# Design review: a minibinder against a streptococcal DUF695 protein

The starting design is a 76-residue minibinder that sets one strand and one helix against a DUF695 domain-containing protein from Streptococcus. All structures and binding effects here come from computation rather than experiment.

Target, possibly one domain of the protein: MTYEFCLEYGTYPLKNVLADLDEGNEAPDFIKGNTDLVEKLDRLNNHFHQLFLVIESQFFFVGHDKPELLALVKKEHSEIVTILEKDYPNETIKIERFYWE

Starting binder: GPSSRLHRFRVLLELDSGEIVSVEVSNRETEEEIAEKIRRKVGIETFRLLNISYESDEEAFMAMVEIIQRIYRRLQ

In silico complex, binder last:
Amino acid sequence: MTYEFCLEYGTYPLKNVLADLDEGNEAPDFIKGNTDLVEKLDRLNNHFHQLFLVIESQFFFVGHDKPELLALVKKEHSEIVTILEKDYPNETIKIERFYWE
Amino acid sequence: GPSSRLHRFRVLLELDSGEIVSVEVSNRETEEEIAEKIRRKVGIETFRLLNISYESDEEAFMAMVEIIQRIYRRLQ
Repeated sequence: MTYEFCLEYGTYPLKNVLADLDEGNEAPDFIKGNTDLVEKLDRLNNHFHQLFLVIESQFFFVGHDKPELLALVKKEHSEIVTILEKDYPNETIKIERFYWE
Repeated sequence: GPSSRLHRFRVLLELDSGEIVSVEVSNRETEEEIAEKIRRKVGIETFRLLNISYESDEEAFMAMVEIIQRIYRRLQ
């Protein structure tokens, strides 16, 4: 299985890149027993989506108006990268950089 | 399908200079064509994605948001 860890609007941050049929909206099976990691991913995902405003057929990135939240999301992203590298070294996980500058 | 409706979107970008530029894209352009259009508009500058806007069908809108996010990630 090949997985991707990437913060993007509308998808879960950790997803199976080979299964493109809407499987990217929930935590992959291989981490579901790691309740602490799932909670961190859910929290990161919630905070990340607060950097956007989607209303009246408009999509805005509002992170630069919320610098503390943006910094928190970057910190949480980095913490999870460390966990994935330490605790899942044998999984094929493509870790993407945070690109919402 | 046989009558896929044309949907047009406006993508608003902020350049490093602070200039805000606009690119019109559609659901009939490929991701590569949209990426080229954006690259031509921004040149070699880095940029921020500010807004994607559209007048109708939410499903088409979210599909375009997904495409633009992939392009943004690649062009950063």

The binder's third strand, R48 to Y54, pairs through backbone hydrogen bonds with target S57, F59 and F61. Its second helix runs from target F59 toward loops bearing E8, Y9, Y99 and W100. Every swap is in the binder, made on the working design, the best so far.

## R48K, L49V, Q76D

R48 meets target H64 and the E101 backbone, L49 rests on target W100, and Q76 makes a backbone hydrogen bond to target R97. The change is predicted to hurt binding severely. The mutant cannot be placed reliably, so contacts cannot identify the culprit.

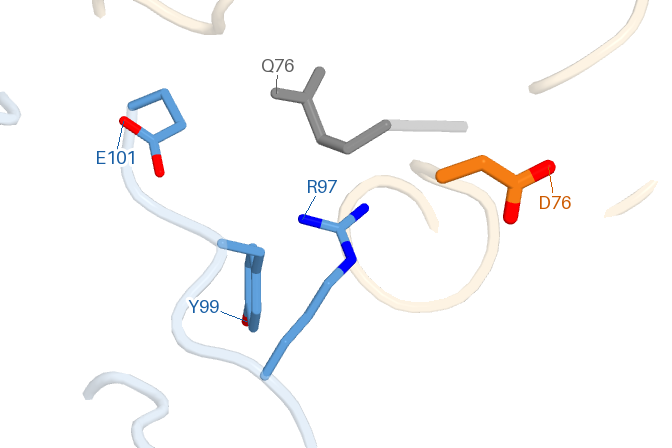
Q76D, overlaid on the earlier pose, with the old side chain gray, the new one orange, and target R97, Y99 and E101 blue. Each close-up shows one of several predicted models, with close polar atoms joined by dashes; the text follows the consensus of the predictions, so the two can differ.

## S56E, F61M, Q69K

S56 grazes target S57, binder F61 covers target S57 to F59, and Q69 sits among target E8, Y9 and W100. Introduced into this binder, the swaps are neutral for predicted binding and are not kept. M61 makes only glancing contact, while K69 retains target W100 and the hydrogen bond to the Y9 backbone. New polar links, binder R48 to target H64 and binder R73 to target E96, may offset the lost packing.

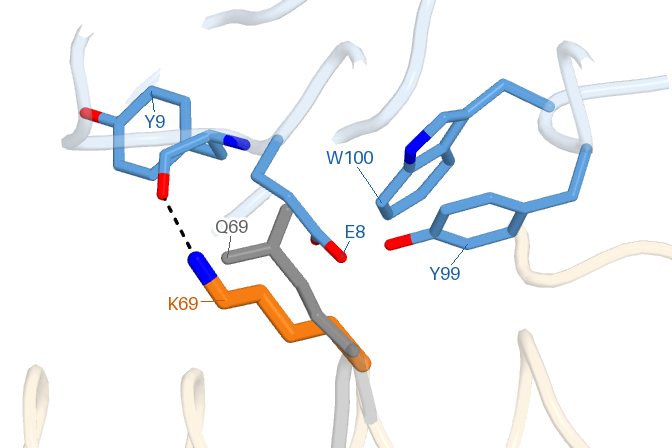
Q69K beside target E8, Y9, Y99 and W100.

## L49I, Q69V, R73L

L49 and Q69 both touch target W100, while R73 forms a salt bridge with target E4 and lies against C6 and Y99. The predicted effect on binding is strongly unfavorable. No dependable pose emerges. Valine cannot reproduce Q69's side-chain hydrogen bond, which may contribute.

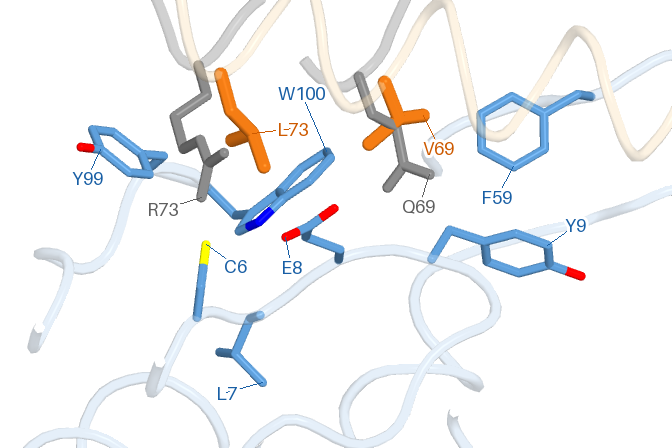
R73L and Q69V near target C6, E8, Y9, Y99 and W100.

## I52R, Q69F, R73L

I52 pairs with and leans on target F59, while Q69 and R73 reach target Y9 and E4 respectively. The change sharply hurts modelled binding. Placement is uncertain, but a charge beside target F59 or a ring at Q69's polar contact could be costly.

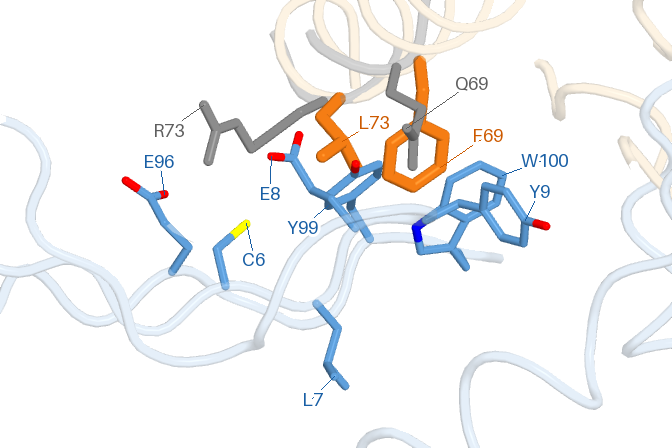
R73L and Q69F, overlaid on the earlier pose, near target E8, Y9, Y99 and W100.

## Y54F, R70K, R73A

Y54 pairs with the target S57 backbone, R70 brushes target E8, and R73 bridges to target E4. These swaps are a neutral change for computed binding, so the starting design stays. F54 keeps the pairing and adds a backbone bond to target S57, K70 remains peripheral, and A73 touches only target Y99. The salt bridge appears dispensable, at least in this combination.

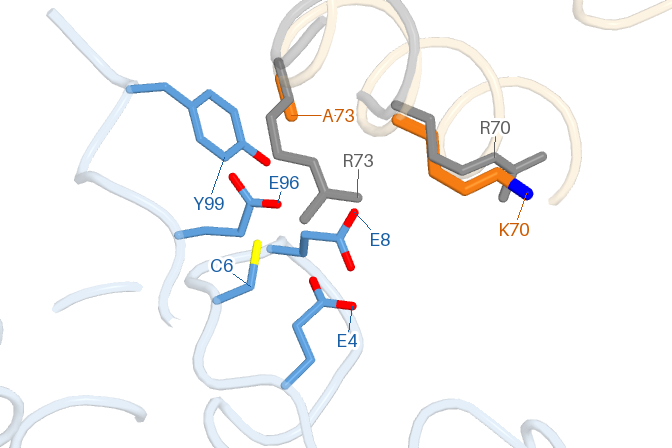
R73A and R70K with target E4, C6, E8, E96 and Y99.

## N51K, Y54G, E58Q

N51 hydrogen-bonds to target Q58 and the F59 backbone and touches F60. Y54 pairs with target S57, and binder E58 has no lasting contact. The predicted effect on binding is strongly favorable, and this mutant becomes the working design.

K51 loses the bond to target F59 but keeps its other contacts and now also lies along target Q58, which binder S53 releases. G54 preserves the pairing, and binder Q58 skims target V54 and S57. Elsewhere, binder S56 gains a backbone bond to target S57, and Q76 settles against target Y99. Lysine's long chain and glycine's flexibility may seat the strand better, though no swap is isolated.

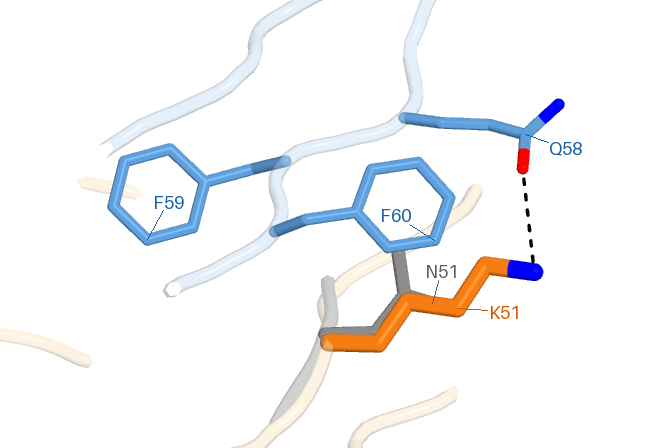
N51K against target Q58, F59 and F60.

## S56E, Q58P, F61Q

S56 bonds to target S57, binder Q58 is peripheral, and binder F61 covers target S57 to F59. The change is expected to hurt binding. E56 loses the bond and P58 makes no steady contact. Q61 hydrogen-bonds to the target S57 backbone but leaves target Q58 and F59. That bond may not repay the lost packing, and proline may disturb the helix.

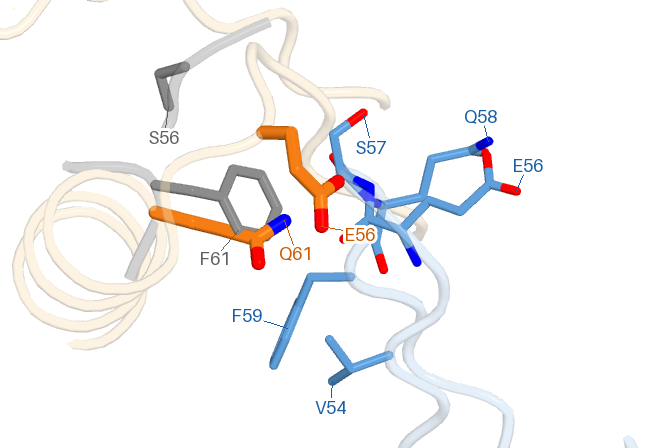
F61Q and S56E near target V54, S57, Q58 and F59.

## R48A, M62A, Q76H

R48 contacts target H64 and E101, M62 rests on target Y9, and Q76 meets target R97 and Y99. Introduced together, the swaps are a setback for predicted binding. A48 hardly reaches its partners, A62 loses target Y9, and H76 keeps only the backbone bond to target R97. Thinner packing is the likely cost.

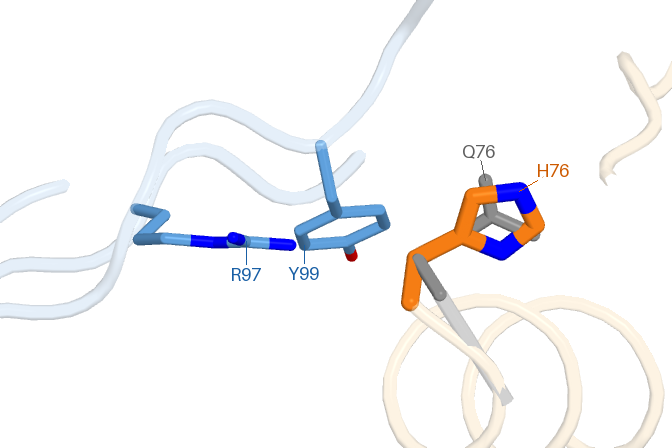
Q76H beside target R97 and Y99.

## K51T, V65L, R73V

K51 lies on target Q58 and F60, and V65 on target F59. In this working design, R73 bridges to both target E4 and E8. The computed effect on binding is very unfavorable. Without a trustworthy pose the cause stays open, although leucine could crowd target F59 and valine suits helices poorly.

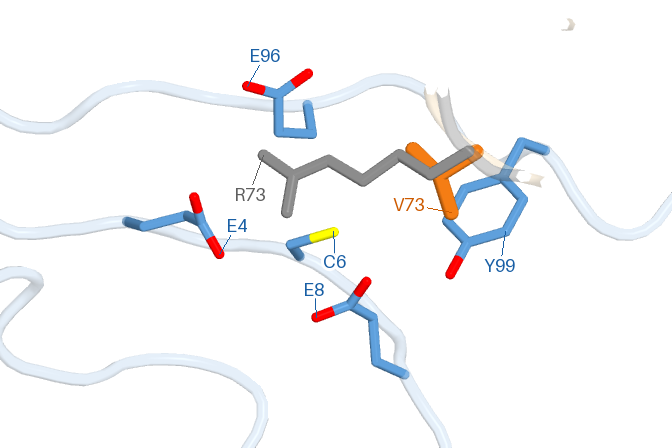
R73V, overlaid on the earlier pose, among target E4, C6, E8, E96 and Y99.

## S56N, Y72F, R73I

S56 bonds to target S57, Y72 nestles against target Y99 and W100, and R73 faces the target's glutamates. The change greatly hurts predicted binding, leaving no reliable complex. Since alanine was tolerated at binder position 73, isoleucine's branched shape or the missing Y72 hydroxyl may matter more than charge.

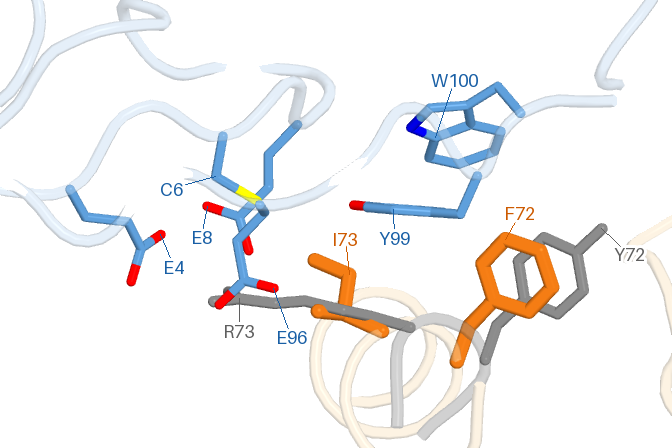
R73I and Y72F near target E4, E8, Y99 and W100.

## I52V, F61M, R73E

Binder I52 and F61 both press on target F59, and R73 pairs with target E4 and E8. In this binder, the swaps are a major setback for modelled binding. The pose is unresolved, but repulsion between E73 and target E4, E8 and E96 is plausible.

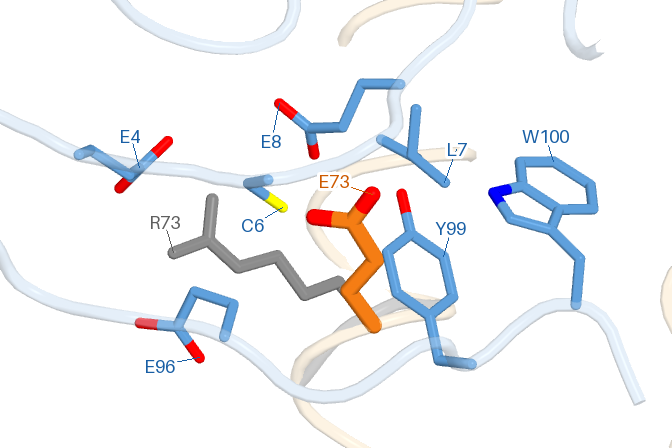
R73E, overlaid on the earlier pose, facing target E4, E8, E96 and Y99.

## V65F, Q69V, Y72F

V65 touches target F59, Q69 bonds to the target Y9 backbone, and Y72 meets target Y99 and W100. The expected effect on binding is heavily unfavorable, with no credible placement. Q69V and Y72F each recur from another large loss, which casts suspicion on both without separating them from V65F's added bulk.

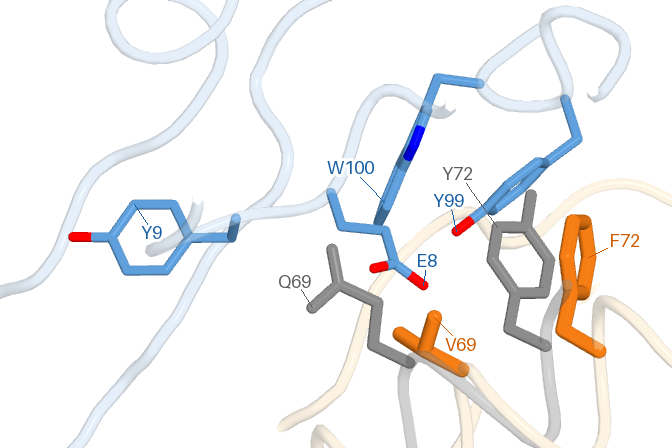
Q69V and Y72F with target E8, Y9, Y99 and W100.

## L50I, K51D, G54E

L50 and G54 pair with the backbones of target F61 and S57, while K51 lies on target Q58 and F60. The change is predicted to hurt binding badly. No clear pose results. Aspartate, short and a weak strand former, may be a poor substitute for K51.

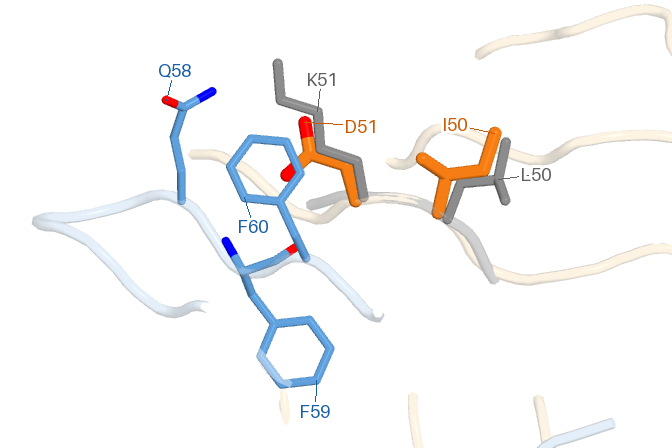
K51D and L50I beside target Q58, F59 and F60.

## L50F, K51R, I52L

These consecutive binder residues run along target Q58 to F61. Introduced here, the swaps are a setback for computed binding. L52 preserves its contacts, but F50 loses the backbone pairing with target F61, and R51 bonds to target Q58 without lying against it. Binder Q76 also leaves target Y99, while R48 gains a hydrogen bond to target H64. Looser strand pairing may explain the decline.

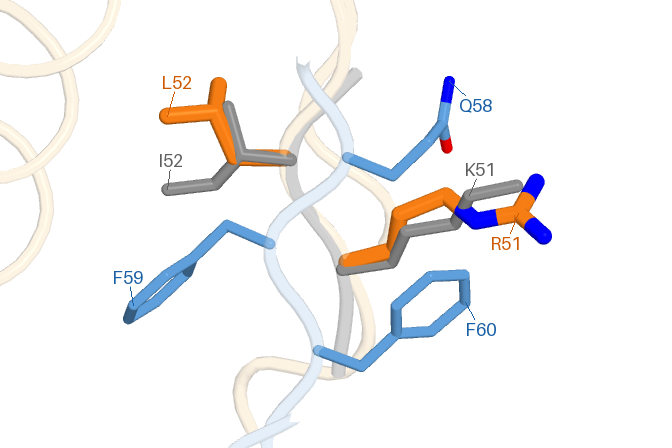
K51R and I52L along target Q58, F59 and F60.

## R48S, F61H, Q76I

R48 touches target H64 and E101, binder F61 covers target S57 to F59, and Q76 meets target R97 and Y99. The predicted effect on binding is strongly unfavorable. S48 keeps only the bond to the target E101 backbone, and I76 only target Y99. H61 retains its partners and adds a bond to the target S57 backbone. Losses at the interface's edges may contribute, but the contacts do not fully explain so large a drop.

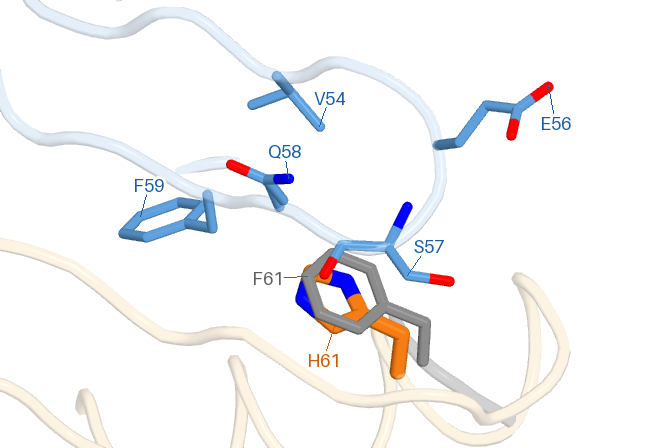
F61H near target V54, S57, Q58 and F59.

## L50G, F61D, R73L

L50 pairs with target F61, the binder's own F61 covers target F59, and R73 bridges to target E4 and E8. The change severely hurts modelled binding, and the mutant's position is uncertain. Glycine could loosen the strand, and aspartate would put charge against an aromatic surface.

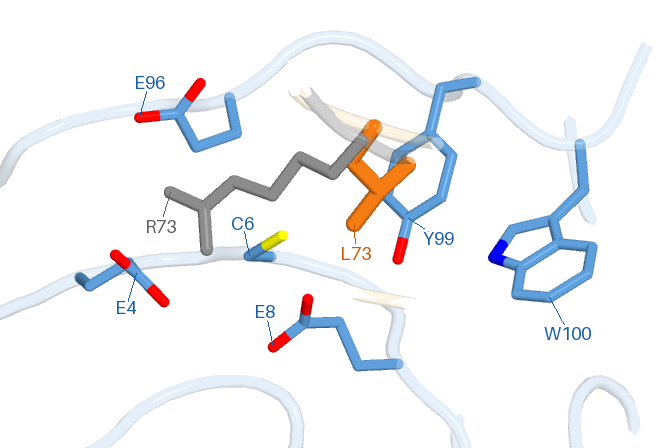
R73L, overlaid on the earlier pose, among target E4, C6, E8, E96 and Y99.

## E55S, S56K, E66F

Neither E55 nor E66 touches the target steadily, while S56 makes a backbone bond to target S57. Introduced into the working design, the swaps are an improvement for predicted binding and are kept. F66 lies against target E8, G10 and T11. S55 takes over the bond to target S57 as K56 recedes, and G54 gains another there. Binder R73 loses its bridge to target E8.

Replacing an acid near target E8 with a ring that covers the loop is a plausible source of the gain, though the rearranged backbone bonds may share the credit.

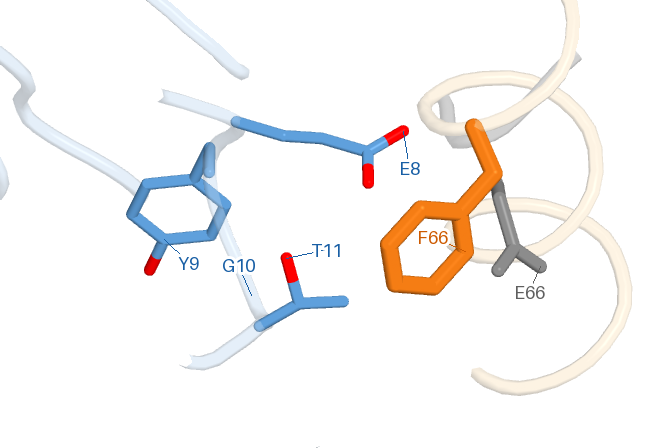
E66F with target E8, Y9, G10 and T11.

## N51K, Y54G, E55S, S56K, E58Q and E66F together

The best design overall carries these six swaps. Its interface is modelled with confidence, and it is predicted to bind far better than the start.

Final binder: GPSSRLHRFRVLLELDSGEIVSVEVSNRETEEEIAEKIRRKVGIETFRLLKISGSKDQEAFMAMVFIIQRIYRRLQ

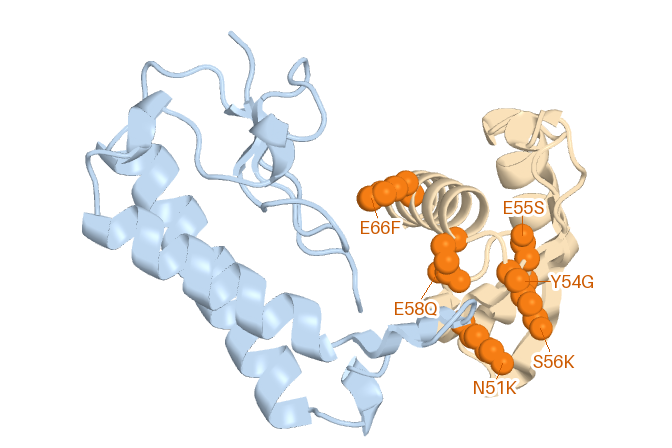
The final complex, with the target pale blue, the binder pale orange and the changed side chains as orange spheres.

## What this target wants

The predictions favor a binder strand paired with target F61, F59 and S57 through positions 50, 52 and 54. They favor aliphatic side chains at 49, 50 and 52, lysine at 51 along target Q58 and F60, and a long arginine at 48. Position 54 needs no side chain.

On the binder helix, they favor hydrophobic F61, M62 and V65 over target F59 and Y9, and probably a ring at 66 against target E8, G10 and T11. Position 69 suits a long hydrogen-bond donor, with binder Y72 and Q76 covering the target loop around Y99. Position 73 accepts arginine or, in one combination, alanine.

The predictions disfavor branched or acidic residues at binder position 73, nonpolar residues at 69, extra bulk at 65, phenylalanine at 72, shortening R48, and disrupting the strand pairing. Each preference is inferred from swaps made in groups.